# Designing a nanobody against PilT: a walk through the mutations

The target is the twitching motility protein PilT from a Clostridia bacterium.

Target sequence: MLHLIYGAKGSGKTGKIIDMANDMVGKSDGEVVFLTDTDRYTFKLHYNIRLVNVKEYFIETPGALGGFIGGIMASNADVSHIYIDGIHRMTNMHFDDMEEFFEELDKIGKAHKVELVLTISSDVLPEYMHKYTLERA

Starting nanobody: QVQLQESGGGLVQSGGSLRLSCAASRNISSFRFVGWYRQAPGNQRELVASILRGGSIYYVDSVKGRFTISRDIAENTVYLQMNSLNPEDTAVYYCKGSMLEGGRRNRYWGKGTQVTVSS

The two are predicted to dock like this:
């Protein structure tokens, strides 16, 4: 199931998703992965979290990111949670144009019993996102 | 049929030690998660320590440095070594195991073992 943390730039989304990921370590019955586009957060995350900077794997499109997330799940059946900060920076695409990406991501997360938590840099969400779990930052 | 059984609880004076055991009826490596929880009278059951199949270990802040979780695959058992016990550690301690079986998350609990720490 997708859980979207939304709000304008500077609303605390990154701090919130980092805190959520850290709090999930120990509570989760599986491995926790955190995807970013920067190395800035390395020292803020619990060492049991698998931190992945997607820029090291040349991910620049929604299709590439979706495939990468699918590959993480395929390679490790013990992954239970994936936290993703910076979707629009990873894909070079605005969320208004990403409906299909979120639909496919929701499907694969449900199929593999993986909770997906993402930040969205906007106070106003397109209609298609209202079906997901929403949390204002 | 999956079963978890705790043992090793008892009465101990403050500053003392106990080792809890969680014996599994199935290969302990089949659990993606094994955790120790505790419940004091009037409180909710709380996670104390856990170990994932991949070896990652977690402790709640109140027990760090005093408690050690470990796994013995040959004995099919997860241990909780509890040192420097204080009365606030008094609780029923439960073992929980979790695994994926046919695409479902199944959770198993032991019946609990009482730990009582006297002043």
């Amino acid at each position: 199931m997708l859980h979207l943390i939304y709000g304008a730039k500077g609303s605390g989304k990154t701090g919130k998703i980092i805190d959520m990921a850290n709090d999930m370590v120990g509570k989760s019955d599986g491995e926790v992965v955190f995807l970013t586009d920067t190395d800035r957060y390395t020292f803020k995350l619990h060492y049991n979290i698998r931190l992945v900077n997607v820029k090291e794997y040349f991910i620049e499109t929604p299709g590439a990111l979706g495939g990468f997330i699918g590959g993480i799940m395929a390679s490790n059946a013990d992954v239970s949670h994936i936290y993703i900060d910076g979707i629009h920076r990873m894909t070079n695409m605005h969320f208004d144009d990403m409906e299909e990406f979120f639909e496919e991501l929701d499907k694969i997360g449900k199929a593999h019993k993986v909770e997906l938590v993402l930040t969205i840099s906007s106070d106003v969400l397109p209609e298609y996102m209202h079906k997901y779990t929403l949390e204002r930052a | 049929q999956v079963q978890l059984q705790e043992s090793g609880g008892g009465l101990v004076q403050s500053g003392g030690s106990l080792r809890l055991s969680c014996a599994a009826s199935r290969n302990i490596s089949s659990f993606r998660f094994v955790g120790w929880y505790r419940q004091a009278p009037g409180n909710q059951r709380e996670l104390v320590a856990s170990i994932l199949r991949g070896g990652s270990i977690y402790y709640v802040d109140s027990v760090k440095g005093r408690f050690t979780i470990s796994r013995d695959i040959a004995e099919n058992t997860v241990y909780l070594q509890m040192n420097s016990l204080n009365p606030e550690d008094t609780a029923v301690y439960y073992c929980k195991g979790s695994m994926l079986e046919g695409g479902r998350r199944n959770r198993y609990w032991g019946k609990g073992t009482q730990v009582t720490v006297s002043s």

Every structure and every binding effect described here is a computed prediction; nothing has been measured.

## 1. Mutations at positions 33, 53, 100 and 105

Each step is compared with the parent, meaning the best design so far, and residues are numbered sequentially along each chain. The first variant carries methionine in place of Phe33 (CDR1), proline in place of Arg53 (CDR2), and proline in place of Leu100 and methionine in place of Arg105 (both CDR3). The predicted binding outcome, with the parent as the point of comparison, is a loss. In the parent, Phe33 packs against the target's Ser28 and Asp29, Arg53 forms a salt bridge with the target's Asp78, and the side chain of Arg105 hydrogen-bonds to the backbone of the target's Lys113. Leu100 makes only slight contact with Ala77. The model finds no clear placement for the variant, so its new contacts cannot be read. Losing two positive charges beside an acidic target residue may contribute, but the four mutations cannot be separated. The parent stays.

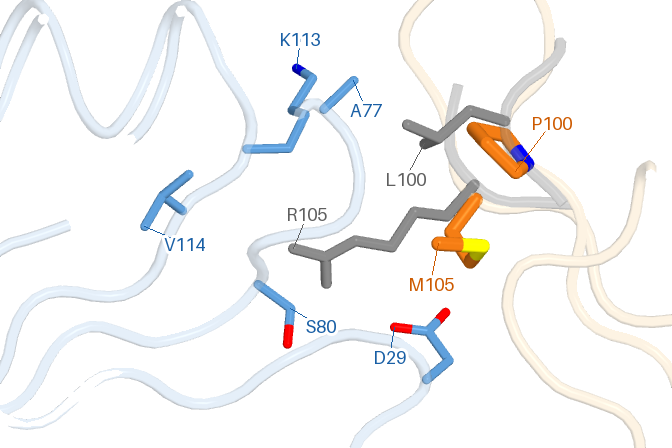
Methionine in place of Arg105 and proline in place of Leu100, with the target's Asp29, Ala77, Ser80, Lys113 and Val114; the old side chains are gray, the new ones orange and the target's residues blue. In every panel, a dashed line is a polar contact in that particular model; the text follows the consensus of the predictions, so the two can differ.

## 2. Mutation at position 105

This step makes a single change in CDR3, phenylalanine in place of Arg105. The variant is expected to fall short of the parent in binding the target. Arg105 uses its side chain to hydrogen-bond to the backbone of the target's Lys113. Phenylalanine has no polar group in its side chain and cannot replace that bond, which is a likely reason for the drop. Again the model reaches no clear placement, so whatever the aromatic ring might touch instead stays unknown. The parent is unchanged.

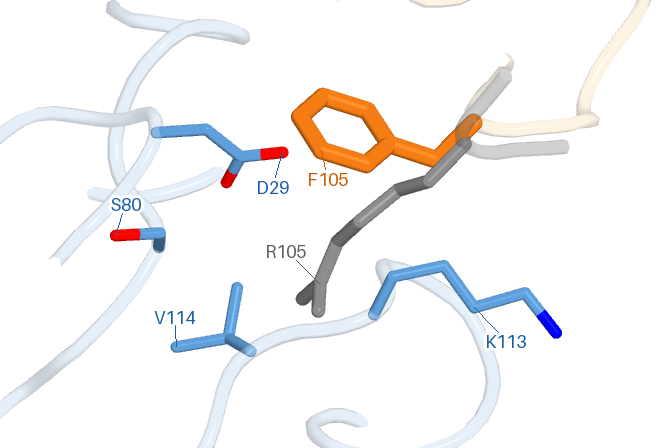
Phenylalanine in place of Arg105, with the target's Asp29, Ser80, Lys113 and Val114.

## 3. Mutation at position 52

Here histidine takes the place of Leu52 in CDR2. The mutation is likely, relative to the parent, neutral for binding the target. Leu52 packs on the target's Gly30 and Glu31. His52 rests on Gly26 instead, and its side chain hydrogen-bonds to the backbone of Ser28. The whole pose shifts as well: the salt bridge to the target's Asp78 passes from Arg53 to Arg32, Lys96 gains a salt bridge with Asp29, and Leu47 lets go of Gly26. Gains and losses probably offset one another. With no predicted advantage, the mutation is not carried forward.

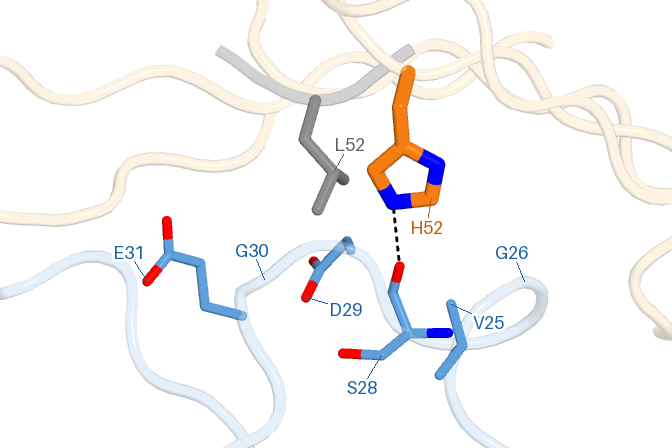
Histidine in place of Leu52, with the target's Val25, Gly26, Ser28, Asp29, Gly30 and Glu31.

## 4. Mutations at positions 58, 98, 100 and 103

Four mutations arrive together: phenylalanine in place of Tyr58 (CDR2), and in CDR3 aspartate in place of Ser98, isoleucine in place of Leu100 and threonine in place of Gly103. In this mutant, target binding is predicted to be diminished. Tyr58 packs on the target's Val25 and Gly26, while Ser98 packs on Asp29 and hydrogen-bonds to it. Leu100 and Gly103 sit at the margin, near Ala77 and Lys113. The variant has no well-defined pose. Asp98 would bring a negative charge up to the target's own negative Asp29, a plausible source of repulsion, though the set does not isolate it. The parent stays.

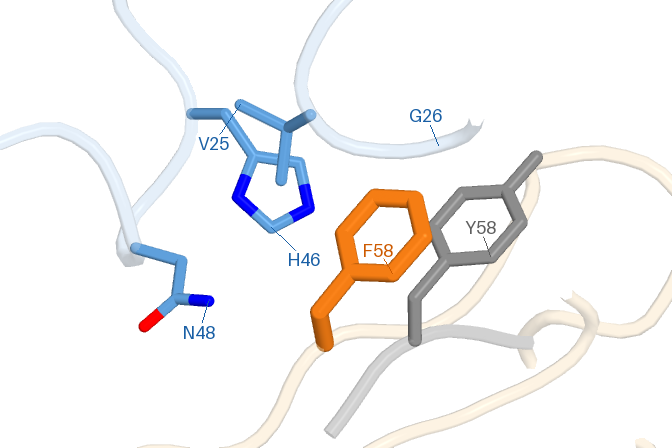
Phenylalanine in place of Tyr58, with the target's Val25, Gly26, His46 and Asn48.

## 5. Mutations at positions 52, 54, 103 and 105

This variant combines arginine in place of Leu52 and asparagine in place of Gly54 (CDR2) with serine in place of Gly103 and phenylalanine in place of Arg105 (CDR3). Together the mutations are predicted to improve binding. The pose shifts, and the contacts change with it. The side chain of Arg52 hydrogen-bonds to the backbone of the target's Val25 and Ser28, where leucine could only pack. Asn54 hydrogen-bonds to Asn48, and Phe105 packs across Asp29, Gly30, Ala77 and Asp78. Ser103 contributes little. Arg32 takes over the salt bridge with Asp78 from Arg53, while Ile57 loses the hydrogen bond its backbone made to Asn48.

The same phenylalanine is predicted to weaken binding when it is the only change, so its value seems to depend on the surrounding pose. No single mutation can claim the gain. This variant becomes the parent.

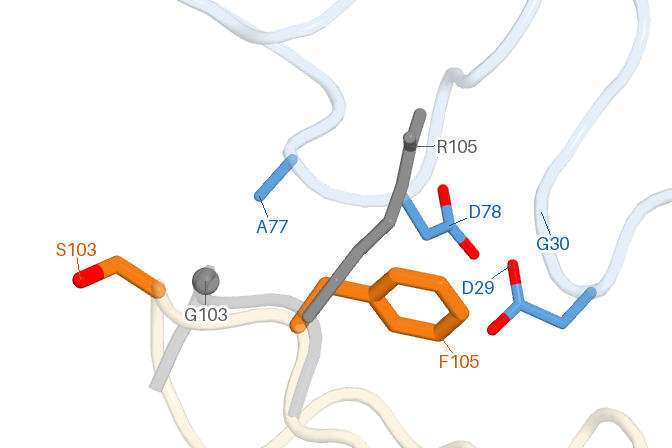
Phenylalanine in place of Arg105 and serine in place of Gly103, with the target's Asp29, Gly30, Ala77 and Asp78.

## 6. Mutations at positions 57 and 98

Threonine replaces Ile57 in CDR2, and alanine replaces Ser98 in CDR3. The double variant shows better predicted binding. The contacts do not explain why. Neither Ile57 nor Thr57 holds a lasting contact with the target, and Ala98 gives up the hydrogen bond that Ser98 makes to the target's Asp29, keeping only a light touch. Evidently that bond is not indispensable in the model, but the pair leaves open which mutation helps. Both are carried forward.

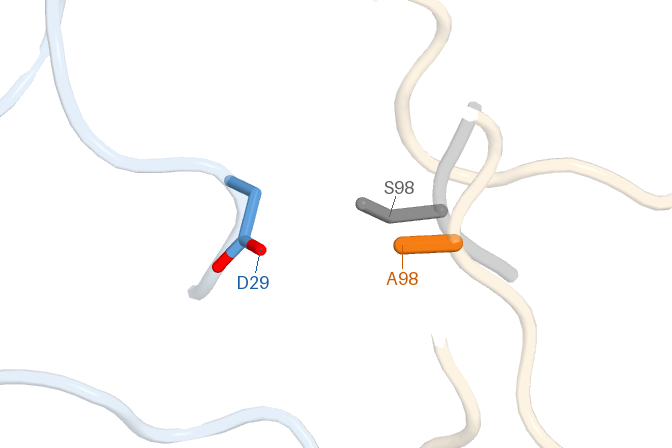
Alanine in place of Ser98, with the target's Asp29.

## 7. Mutations at positions 33, 52, 56 and 100

The next set is leucine in place of Phe33, isoleucine in place of Arg52, threonine in place of Ser56 and glycine in place of Leu100. The predicted binding outcome, set against the parent, is a large loss. In the parent, Phe33 packs on the target's Ser28 and Asp29, and the Arg52 side chain hydrogen-bonds to the backbone of Val25, Ser28 and Gly30. Ser56 hydrogen-bonds to Asn48, and Leu100 now packs on Ala77 and Asp78. The model can no longer place the variant with any certainty. Isoleucine cannot make arginine's hydrogen bonds, and glycine has no side chain to pack, so several contacts probably fail together. The parent is kept.

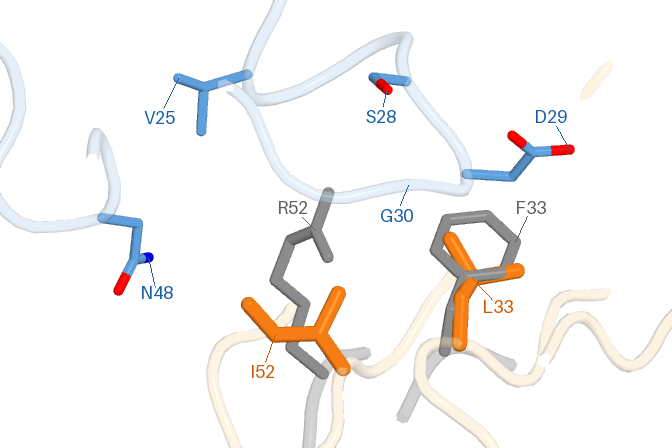
Isoleucine in place of Arg52 and leucine in place of Phe33, with the target's Val25, Ser28, Asp29, Gly30 and Asn48.

## 8. Mutation at position 32

One CDR1 residue changes: lysine in place of Arg32. The variant is expected to surpass the parent in binding the target. Arg32 forms a salt bridge with the target's Asp78. Lys32 keeps that salt bridge and also packs against the same residue. The positive charge is preserved, and the closer packing may account for the benefit, although the difference in contacts is small. Because the mutation stands alone, the predicted gain belongs to it. Lys32 enters the parent.

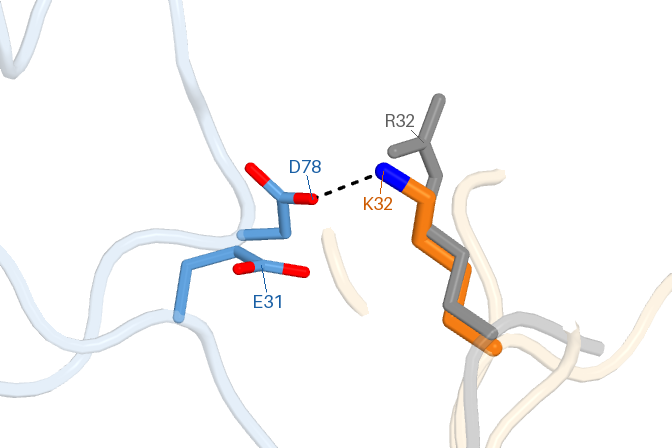
Lysine in place of Arg32, with the target's Glu31 and Asp78.

## 9. Mutations at positions 50, 52 and 107

Tyrosine stands in place of both Ser50 and Arg52 in CDR2, and histidine in place of Arg107 in CDR3. The combination is likely, relative to the parent, strongly detrimental to binding the target. Ser50 only grazes the target's Gly26, but Arg52 hydrogen-bonds through its side chain to the backbone of Val25, Ser28 and Gly30, and Arg107 both packs on Asp29 and forms a salt bridge with it. No clear pose emerges for the variant. Histidine carries much less positive charge than arginine at neutral pH, so a weaker pairing with Asp29 is one likely factor among three mutations. The parent stays.

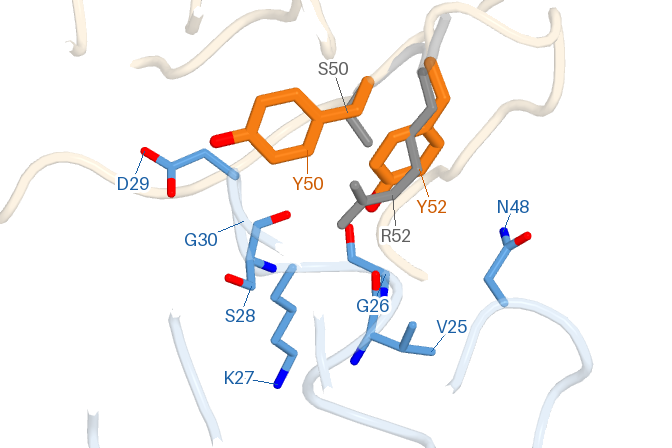
Tyrosine in place of Arg52 and of Ser50, with the target's Val25, Gly26, Lys27, Ser28, Asp29, Gly30 and Asn48.

## 10. Mutations at positions 96 and 107

Both mutations are in CDR3: isoleucine in place of Lys96 and glycine in place of Arg107. In this mutant, target binding is predicted to be greatly diminished. Lys96 and Arg107 do the same job in the parent, each packing on the target's Asp29 and forming a salt bridge with it. The variant removes both positive charges and leaves the acidic residue without either partner, which probably explains much of the damage. Its pose is too uncertain to show what remains. The two positions are not tested separately, and the parent is retained.

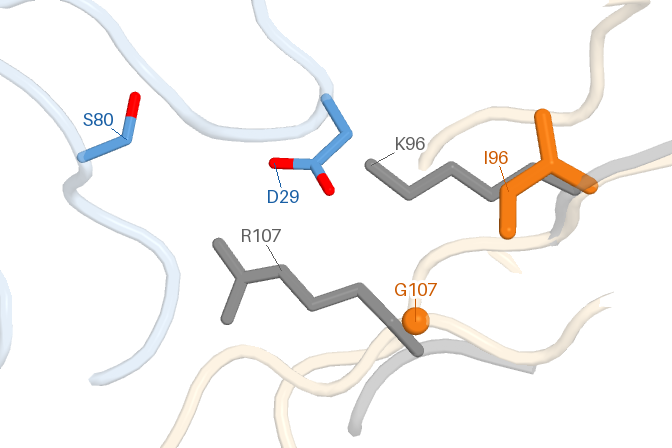
Glycine in place of Arg107 and isoleucine in place of Lys96, with the target's Asp29 and Ser80.

## 11. Mutations at positions 33, 58, 100 and 105

This set places tyrosine at Phe33, phenylalanine at Tyr58, glycine at Leu100 and proline at Phe105. Taken together, the mutations are predicted to weaken binding severely. In the parent, Phe33 packs on the target's Ser28 and Asp29, Tyr58 on Gly26 and Lys27, Leu100 on Ala77 and Asp78, and Phe105 on Asp29, Gly30, Ala77 and Asp78. The variant lacks a dependable pose. Glycine and proline are both much smaller than the side chains they replace, so lost packing in CDR3 is a reasonable suspicion, but the first two mutations may also matter. None is kept.

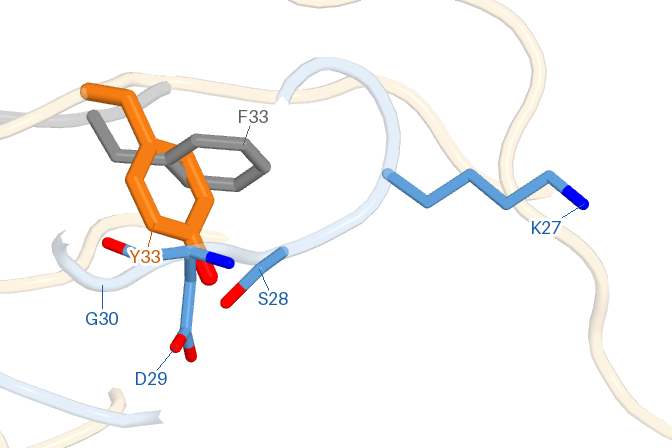
Tyrosine in place of Phe33, with the target's Lys27, Ser28, Asp29 and Gly30.

## 12. Mutations at positions 33 and 58

Leucine replaces Phe33 in CDR1, and arginine replaces Tyr58 in CDR2. The variant shows much poorer predicted binding. Phe33 packs on the target's Ser28 and Asp29, and Tyr58 on Gly26 and Lys27. The model does not settle on a placement for the variant. Arg58 would set a positive charge near the target's positive Lys27, so repulsion may play a part, and both mutations remove an aromatic ring. Their shares cannot be divided. The parent continues unchanged.

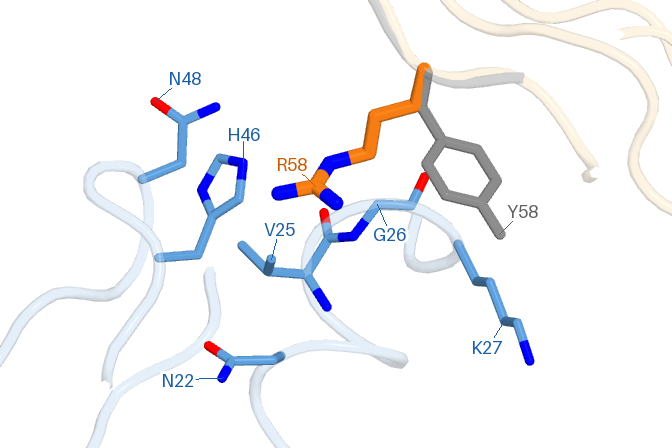
Arginine in place of Tyr58, with the target's Asn22, Val25, Gly26, Lys27, His46 and Asn48.

## 13. Mutations at positions 33, 56 and 100

Now glutamine replaces Phe33, tyrosine replaces Ser56 and isoleucine replaces Leu100. The predicted binding outcome, compared with the parent, is a gain. Gln33 hydrogen-bonds through its side chain to the backbone of the target's Gly26 and Ser28 and packs on Gly26 and Asp29, whereas Phe33 only packs. Tyr56 exchanges serine's hydrogen bond to Asn48 for packing on Val25 and His46. Ile100 still packs on Asp78 but leaves Ala77. Nearby, Lys32 gains packing on Gly30 and Glu31. Glutamine's polar side chain seems well suited to this exposed backbone, though the three mutations share the credit. The variant becomes the parent.

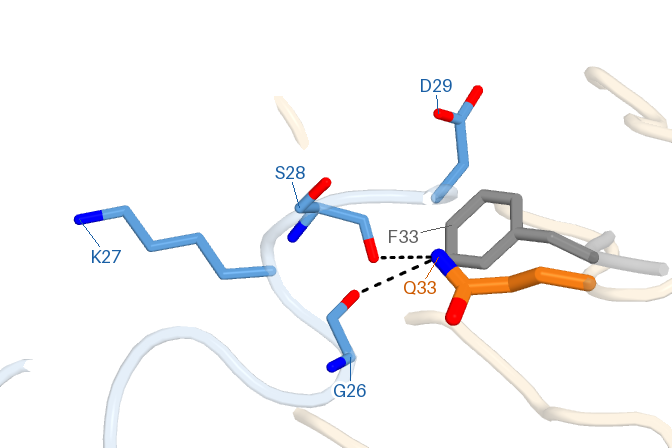
Glutamine in place of Phe33, with the target's Gly26, Lys27, Ser28 and Asp29.

## 14. Mutation at position 33

A single mutation puts arginine in place of Gln33. The variant is expected to fall short of the parent in binding the target. On paper Arg33 looks well connected: it keeps the side-chain hydrogen bonds to the backbone of the target's Gly26 and Ser28, and adds a salt bridge with Asp29. However, Lys32 loses its packing on Gly30 and Glu31. Two neighboring positive charges may disturb each other, making the new salt bridge a poor bargain. Gln33 stays.

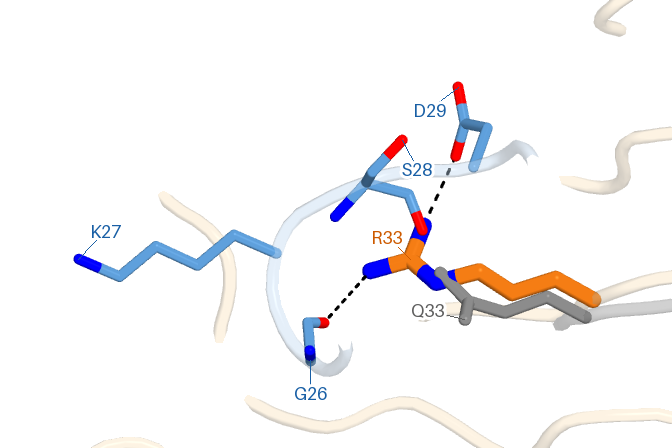
Arginine in place of Gln33, with the target's Gly26, Lys27, Ser28 and Asp29.

## 15. Mutations at positions 56, 58 and 107

Leucine takes the place of Tyr56, phenylalanine of Tyr58 and asparagine of Arg107. The set is likely, relative to the parent, highly detrimental to binding the target. Tyr56 packs on the target's Val25 and His46, Tyr58 on Gly26 and Lys27, and Arg107 packs on Asp29 while forming a salt bridge with it. The variant's placement is unresolved. Asparagine is polar but uncharged, so it cannot restore the salt bridge, a probable part of the loss. The tyrosine mutations could contribute too. The parent is kept.

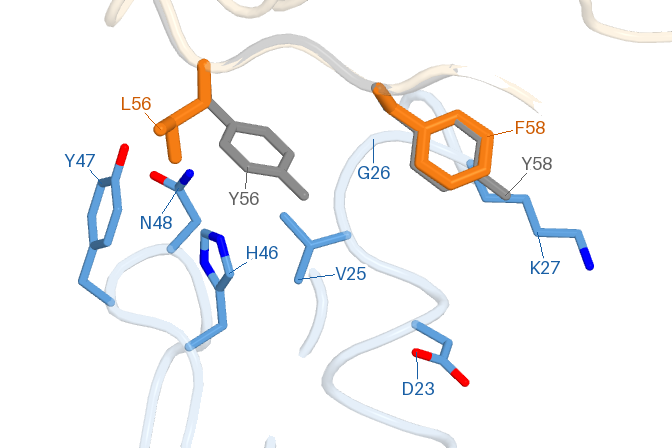
Leucine in place of Tyr56 and phenylalanine in place of Tyr58, with the target's Asp23, Val25, Gly26, Lys27, His46, Tyr47 and Asn48.

## 16. Mutations at positions 33, 56, 98 and 100

Four positions return to earlier residues: phenylalanine in place of Gln33, serine in place of Tyr56, serine in place of Ala98 and leucine in place of Ile100. In this mutant, target binding is predicted to be diminished. Phe33 packs on the target's Ser28 and Asp29 but gives up glutamine's hydrogen bonds to the backbone of Gly26 and Ser28. Ser56 regains its bond to Asn48 at the cost of packing on Val25 and His46. Ser98 recovers a hydrogen bond to Asp29, and Leu100 reaches Ala77 again. Lys32 loses its packing on Gly30 and Glu31. The restored contacts apparently do not make up for those lost. The parent stands.

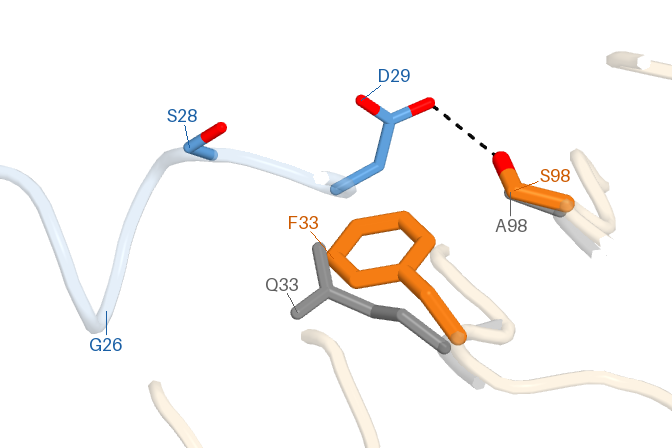
Phenylalanine in place of Gln33 and serine in place of Ala98, with the target's Gly26, Ser28 and Asp29.

## 17. Mutations at positions 50, 56, 100 and 105

The variant has tyrosine in place of Ser50, tryptophan in place of Tyr56, valine in place of Ile100 and tyrosine in place of Phe105. Together these are predicted to weaken binding by a large margin. In the parent, the Ser50 side chain hydrogen-bonds to the backbone of the target's Gly26, Tyr56 packs on Val25 and His46, Ile100 on Asp78, and Phe105 on Asp29, Gly30, Ala77 and Asp78. No trustworthy pose appears. Three of the new side chains are larger than the old ones, so crowding is a possible cause, but it cannot be assigned to one position. The parent remains.

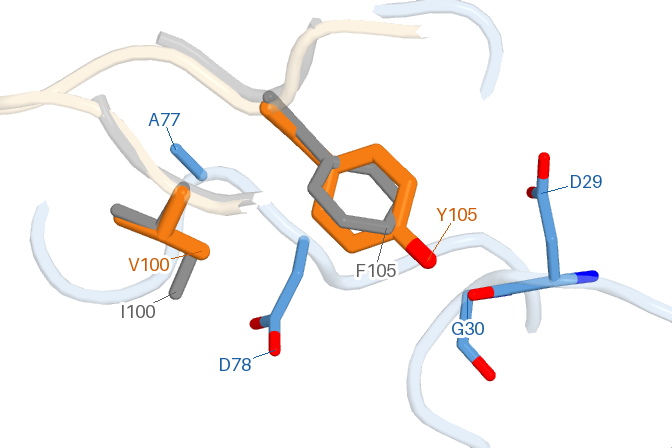
Tyrosine in place of Phe105 and valine in place of Ile100, with the target's Asp29, Gly30, Ala77 and Asp78.

## 18. Mutation at position 105

Arginine replaces Phe105, alone. The variant shows far poorer predicted binding. Phe105 packs on the target's Asp29, Gly30, Ala77 and Asp78. Arg105 forms a salt bridge with Asp29, hydrogen-bonds through its side chain to the backbone of Ala77 and packs on Asp78, yet Lys32 loses its salt bridge with Glu31 and its packing on Gly30 and Glu31. The new polar contacts seem not to repay the lost aromatic packing and the disturbance at Lys32. Phe105 stays.

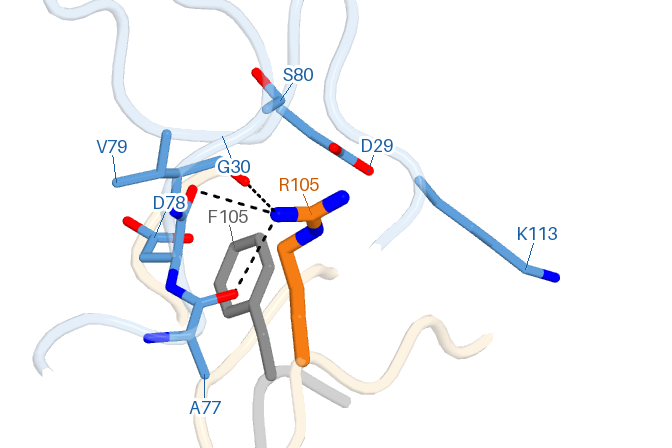
Arginine in place of Phe105, with the target's Asp29, Gly30, Ala77, Asp78, Val79, Ser80 and Lys113.

## What this target wants from a binder

The best design overall is the parent formed in step 13, and it is predicted to bind far better than the starting nanobody.

Final nanobody: QVQLQESGGGLVQSGGSLRLSCAASRNISSFKQVGWYRQAPGNQRELVASIRRNGYTYYVDSVKGRFTISRDIAENTVYLQMNSLNPEDTAVYYCKGAMIEGSRFNRYWGKGTQVTVSS

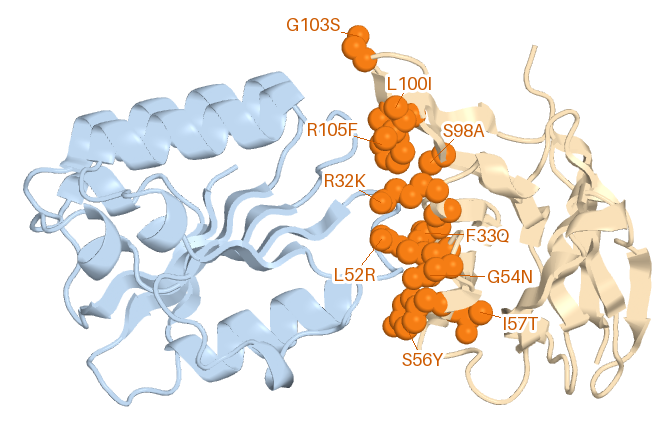
The whole final complex, with the target in pale blue, the binder in pale orange and the side chains that differ from the start as orange spheres.

The predictions favor a binder that matches the target's acidic residues with positive charge and its exposed loop backbone with polar side chains. At position 32, lysine is favored over arginine, reaching the target's Asp78 and Glu31. Lys96 and Arg107 both pair with Asp29; every set that removes the charge at 107 fares far worse, though always alongside other mutations.

Position 33 favors glutamine, which bonds to the backbone of Gly26 and Ser28. Arginine there is worse on its own, and extra charge is no guaranteed benefit. Arg52 serves the same loop, and replacing it with isoleucine or tyrosine appears only in sets that lose badly. Asn54 adds a hydrogen bond to Asn48, but is never tested alone.

Position 105 favors phenylalanine in the final pose, packed between Asp29 and Asp78, yet that residue is predicted to hurt the starting design. A side chain should therefore be judged in its context. Tyrosines at 56 and 58 supply packing around Val25, Gly26, Lys27 and His46, and changes at 58 occur only in losing sets. Position 100 seems to suit isoleucine or leucine, and 50 and 98 suit small residues, with less certainty because their mutations always come in groups.

What to avoid, on these predictions, is stripping the positive charges that face Asp29, or giving up the packing at position 105 for a few new polar contacts.